# Mutations in a minibinder against a Halalkalicoccus protein

The target was the halobacterial output domain-containing protein from Halalkalicoccus.

Target sequence: MDEHSRTVDIADWEAIVSELDRFCVDGMTHVESDMAHCTIGDATIEIHADGRVAGSMPLHEFDGVIETLEFDHVGGTISAESEEITYTFRRPGETIT

Starting binder sequence: SEEEIRKKMKKNVKKFQEENPEYKKKGKDYSEDELNELSIYVYKEVKAELGMASGELIVNGKEKAPSKPMLEELEKILEEQ

Structure prediction before any mutation:
Amino acid sequence: MDEHSRTVDIADWEAIVSELDRFCVDGMTHVESDMAHCTIGDATIEIHADGRVAGSMPLHEFDGVIETLEFDHVGGTISAESEEITYTFRRPGETIT
Amino acid sequence: SEEEIRKKMKKNVKKFQEENPEYKKKGKDYSEDELNELSIYVYKEVKAELGMASGELIVNGKEKAPSKPMLEELEKILEEQ
Repeated sequence: MDEHSRTVDIADWEAIVSELDRFCVDGMTHVESDMAHCTIGDATIEIHADGRVAGSMPLHEFDGVIETLEFDHVGGTISAESEEITYTFRRPGETIT
Repeated sequence: SEEEIRKKMKKNVKKFQEENPEYKKKGKDYSEDELNELSIYVYKEVKAELGMASGELIVNGKEKAPSKPMLEELEKILEEQ
């Protein structure tokens, strides 16, 4: 069964929340008025409506401003992109659903 | 656990140095690019071995070290050699 990836502009908050919730299998999604985050195991990714993305997990942290997000639900990744930066968050294990 | 992570980091530093003899040197002799390359390798191997979530940062087409804490721990490991 194939899952599709989707690229979303940071300005499309409703799409971001929907895709993050779909991405956050076996984890917990939390949504506020201008921030949403997904916690899976010891890892968290936060996405802010103003374009800030933060990732946190053992041995790793990221905080930056991005313009687009690509949700790959089959590959288990979120790729946050700007003109200079590509940040990729990969959920734990080899679970791909 | 922190102990298990650190043990696997040490193992993978040694493995990388065996595969890349130019990395068999004192920690202070590593360039920024060399430290970044080593940290990326070790980070990815440890995360894969433990089945953990991972993050990858590419800046202007070049992959960067995963974090300052990772680089700091790596530098400590190199000092112990």

All structures and effects described here are a model's predictions, plausible but not checked by experiment.

1. The first design made A53E in the starting binder, the current lead at this point. A53 sat in a loop against target M57, R91 and P92. Predicted binding was reduced. The glutamate only grazed those residues, and the neighboring binder S54 lost its backbone hydrogen bond to target R90. A long, charged side chain probably fitted poorly where a methyl group had nestled.

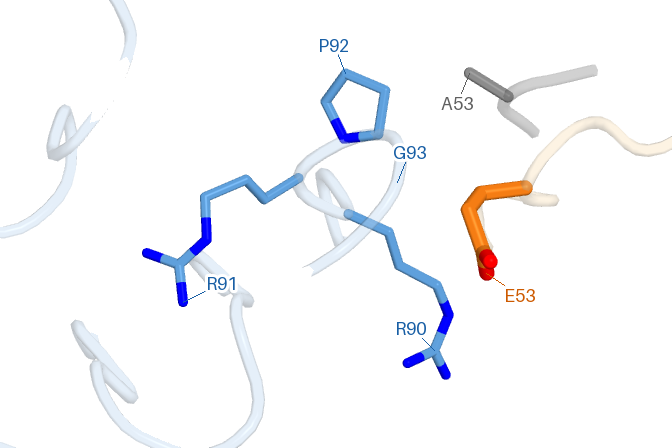
A53E near target R90, R91, P92 and G93, with the old binder laid onto the new pose; the old side chain is gray, the new one orange and target residues blue. The close-ups each come from a single predicted structure, whose polar contacts are dashed; the text goes by what most predictions agree on, which may be fewer bonds.

2. S54L and V59A both fell in the binder's strand, where S54 made a backbone hydrogen bond to target R90 and V59 brushed target E84 and I85. Predicted binding was essentially unchanged. L54 kept the bond and A59 the same light contact, suggesting that neither original side chain contributed much.

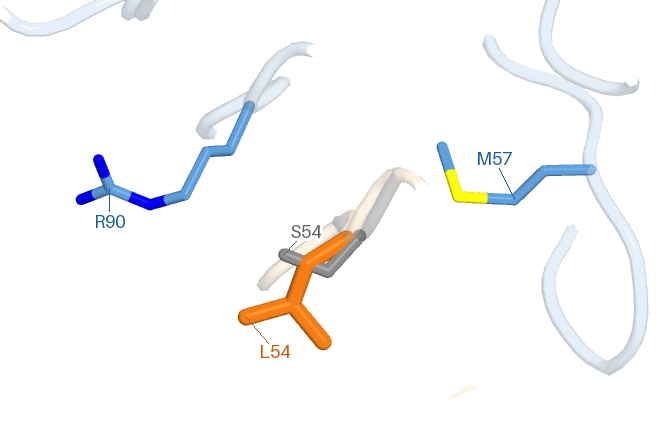
S54L with target M57 and R90.

3. This design paired I5G, in the first helix, with E56D, in the strand. I5 had rested on target L59, and E56 had paired with the backbone of target T88. The complex was predicted to be about as stable as the current lead's. D56 preserved the pairing, while the I5 contact vanished, as did that of binder M52 with target P58. Both looked dispensable here.

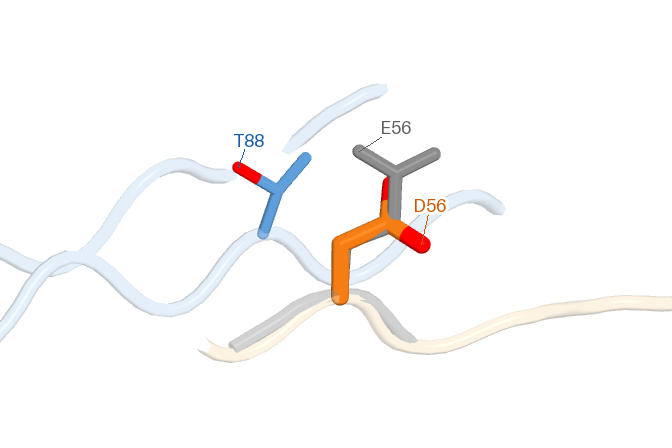
E56D with target T88.

4. A53D put aspartate in place of the loop alanine that lay against target M57, R91 and P92. The mutation was predicted to destabilize the complex severely. The model could no longer place the binder reliably, so there were no new contacts to read. Aspartate holds its charge close to the backbone, and perhaps could not swing it clear of this snug site.

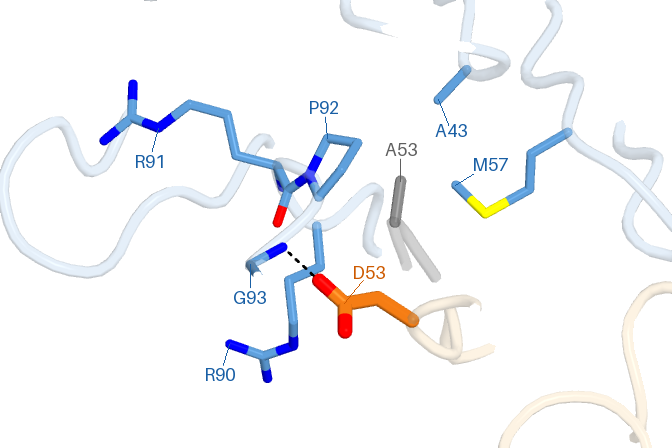
A53D with target A43, M57 and R90 to G93.

5. P69K changed a proline in the third helix that had no lasting contact with the target. Predicted binding improved, and this design became the current lead. K69 made no persistent contact either, so the contacts did not explain the gain. A positive charge may have suited this acidic target, whose E61 lay nearby.

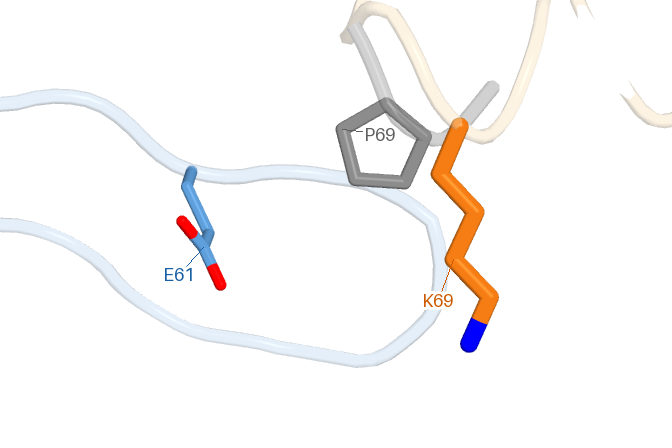
P69K with target E61.

6. Y43L replaced a second-helix tyrosine lying on target L59 and H60, and S54P replaced the serine bonded to the backbone of target R90. Predicted binding fell sharply, and no trustworthy binding arrangement emerged. Proline lacks the amide hydrogen used in strand pairing, which could explain why position 54 had accepted leucine earlier yet might reject proline. Losing the aromatic ring could also have mattered, and the two effects were not separated.

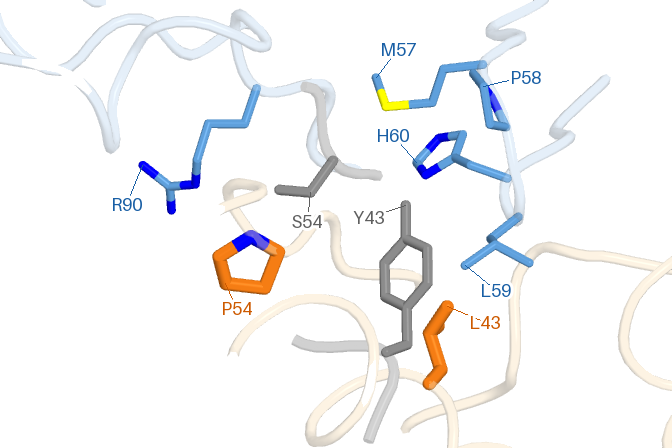
Y43L and S54P with target M57 to H60 and R90.

7. K47E reversed the charge of a second-helix lysine that hydrogen-bonded to the backbone of target P58. This was predicted to destabilize the complex. E47 leaned on target L59 instead, and binder P66 and S67 lost their hydrogen bonds to target H60 and L59, respectively. A carboxylate cannot donate to a backbone carbonyl, and was probably unwelcome beside an acidic partner.

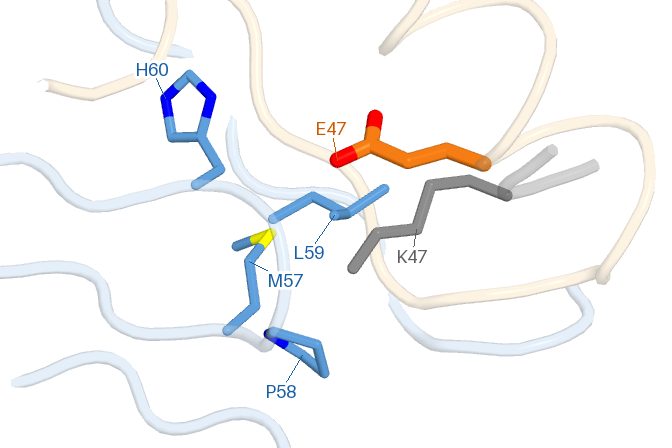
K47E with target M57 to H60.

8. A48L was combined with A53E. In the second helix, A48 had no regular target contact, while A53 lay against target M57, R91 and P92. Predicted binding was lower than for the current lead. L48 reached target I96 and E53 settled against target I40, A43, F89 and P92, but binder G51 lost its backbone bond to target G93. Pressing a charge against mostly nonpolar residues likely cost more than the extra packing returned.

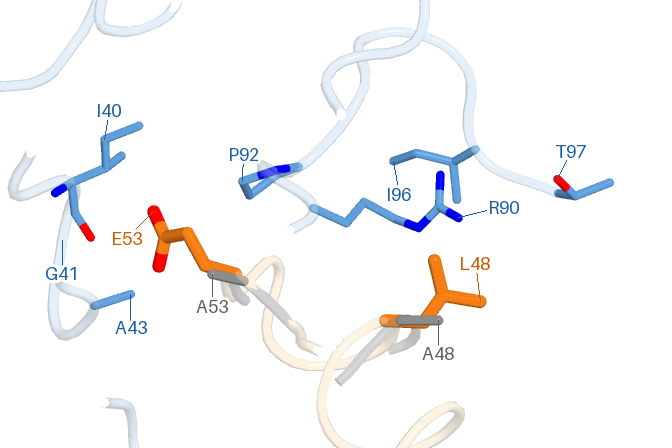
A48L and A53E with target I40, G41, A43, R90, P92, I96 and T97.

9. Next came K47M and G55A. K47 had bonded to the backbone of target P58, and G55, in the strand, had only skimmed target M57, H60, Y87 and T88. Together they were predicted to stabilize the complex, and both were carried forward. A55 nestled against target M57, H60 and Y87, and its backbone hydrogen-bonded to H60. Binder P66 exchanged its own bond to H60 for backbone pairing with target E61, while M47 merely brushed target P58 and L59. The new methyl group plausibly filled a small hollow, although neither mutation was tested alone.

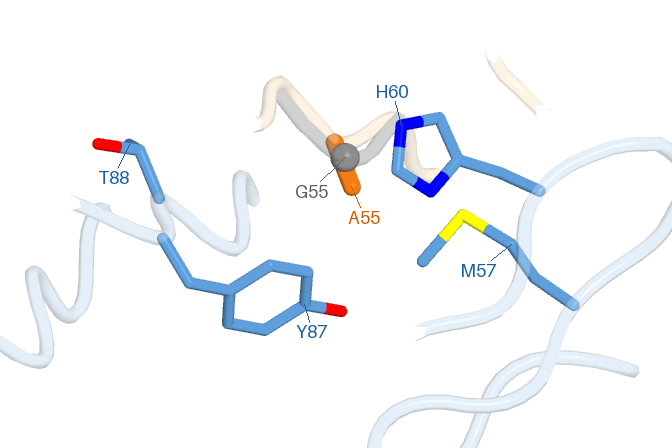
G55A with target M57, H60, Y87 and T88.

10. K8R and E72K altered the first and third helices, at positions with no sustained target contact. Predicted binding was improved, making this design the current lead. Neither new residue engaged the target directly, leaving the cause uncertain. The added positive charge from E72K may have complemented the acidic target, or either mutation may have steadied the binder's fold.

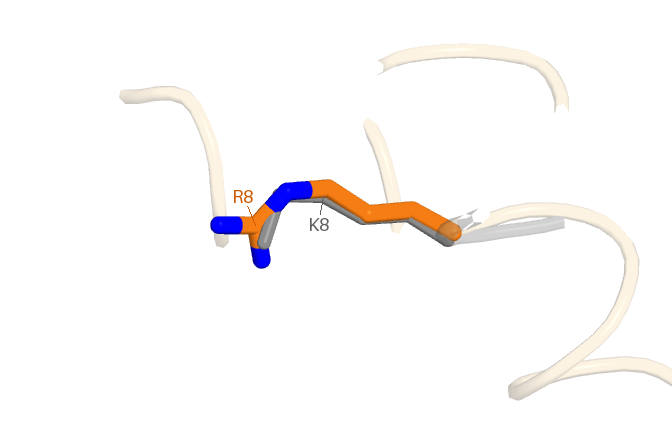
K8R, with no target residue close enough to be drawn.

11. This design joined E56D to M70I. E56 had paired with the backbone of target T88, and M70, in the third helix, had rested on target L59. The pair reduced predicted binding. D56 kept the pairing and added a salt bridge to target R90, and I70 still touched L59, so the contacts offered no clear explanation. Since E56D had been tolerated in design 3, suspicion fell on the stiffer, branched isoleucine, though the background had also changed.

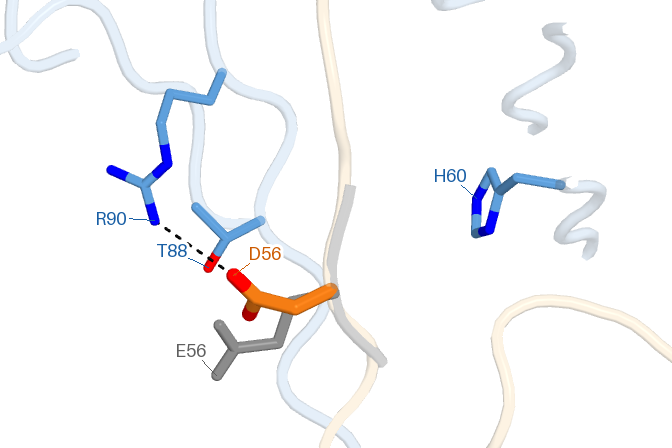
E56D with target H60, T88 and R90.

12. E79D shortened an acidic side chain near the end of the third helix, away from the target. The modelled complex was destabilized. D79 likewise touched no target residue, and the few contacts gained elsewhere did not account for the decline. Aspartate favors helices less than glutamate does, so the cost may have been internal to the binder.

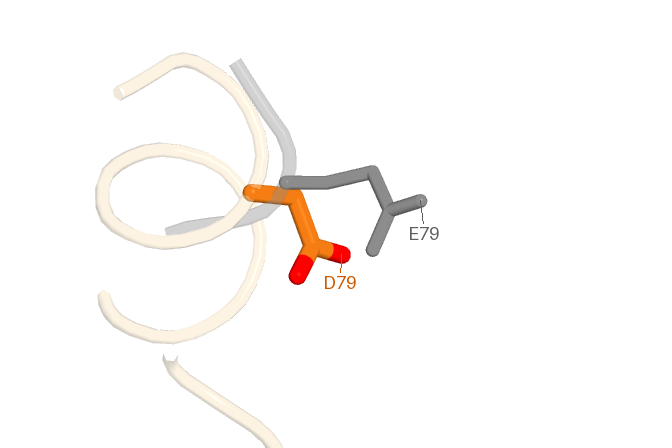
E79D, with no target residue close enough to be drawn.

13. G51E and V59Q changed two marginal contacts, a loop glycine grazing target P92 and I96 and a strand valine grazing target E84 and I85. Predicted binding weakened. E51 just reached P92, and Q59 touched much what valine had. The loop may have needed glycine's flexibility or disliked another negative charge, but V59Q could not be ruled out.

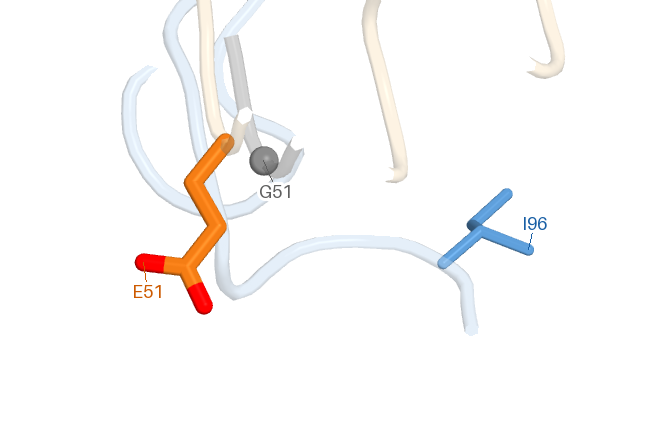
G51E with target I96.

14. E2K, in the first helix, was made with G27A, in a loop, and neither original residue held a contact with the target. There was no appreciable change in predicted binding. Both replacements also stayed clear of the target, suggesting that positive charge did not help wherever it was placed.

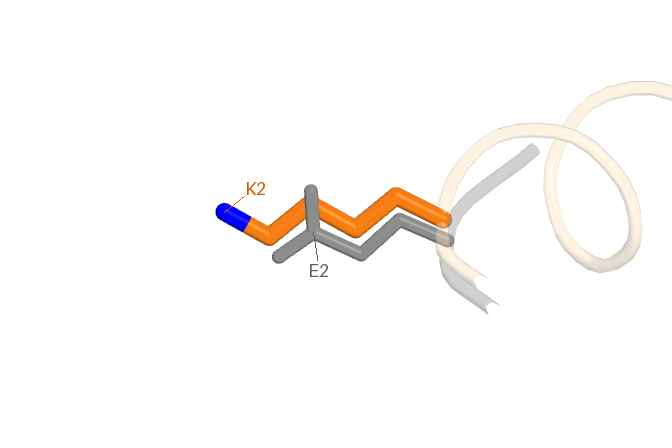
E2K, with no target residue close enough to be drawn.

15. M47L and P66M were introduced together. M47 had brushed target P58 and L59, while P66, in a loop, lay on target H60 and paired with the backbone of target E61. They were predicted to destabilize the complex greatly. M66 still touched H60 but lost the pairing, L47 made no lasting contact, and binder Y43 came off target L59. Proline may have held the loop in shape for pairing, although the leucine could have shared the blame.

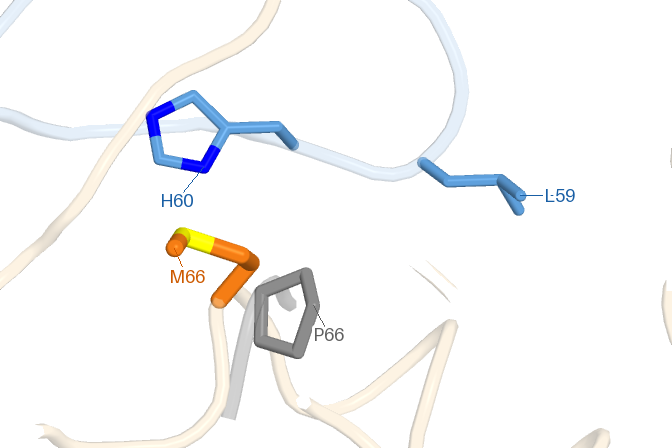
P66M with target L59 and H60.

16. A53W and S67R enlarged two loop residues. A53 had rested on target R91 and P92, and S67 had hydrogen-bonded to the backbone of target L59. Predicted binding was greatly reduced. Yet W53 spread across target F23, I40, A43 and F89 to P92, and R67 gained a hydrogen bond to target S56 and a salt bridge to target E61. Binder P66, however, lost its backbone pairing with E61. Either bulky residue may have distorted the fit despite touching more of the target.

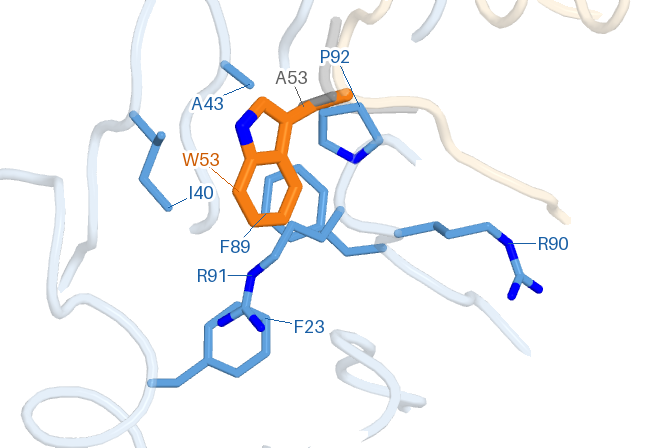
A53W with target F23, I40, A43 and F89 to P92.

Design 10 was the best overall, carrying K8R, K47M, G55A, P69K and E72K. Its predicted binding was much better than that of the starting binder, and its interface was modelled with confidence.

Final binder sequence: SEEEIRKRMKKNVKKFQEENPEYKKKGKDYSEDELNELSIYVYKEVMAELGMASAELIVNGKEKAPSKKMLKELEKILEEQ

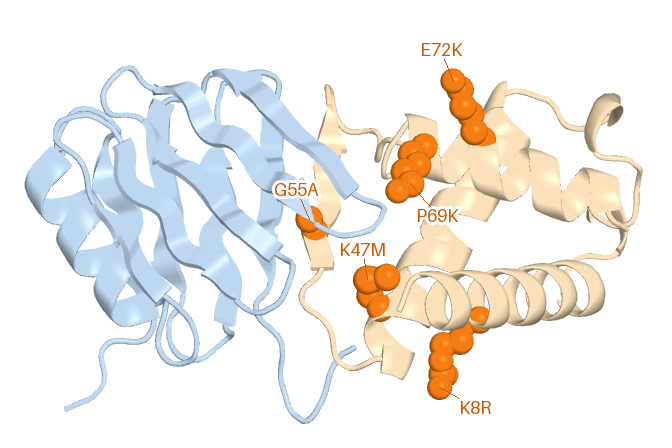
The final complex, with the target pale blue, the binder pale orange and side chains that differ from the start shown as orange spheres.

For this target, the predictions favored a binder strand that paired along the edge of the target's sheet, with binder S54, E56, I58 and N60 bonded to the backbones of target R90, T88, T86 and E84. Side chains at 54 and 56 seemed fairly free to vary, provided the backbone could still pair. The strand's packing came from small, nonpolar A55 against target M57, H60 and Y87, and from hydrophobic L57 against target F62 and Y87. Position 53 did best as alanine beside target R91 and P92, since every design with an acidic or bulky residue there fared worse.

The other anchor was the target's stretch from P58 to E61. Here the predictions favored keeping aromatic Y43 and flexible, nonpolar M70 on target L59, with P66 and S67 bonding to the target backbone, although these positions were only changed in pairs. Methionine at 47 accompanied a gain, as did lysines at 69 and 72. They argued against an acid at 47 and, less certainly, proline in the pairing strand, and against enlarging side chains simply to add contacts.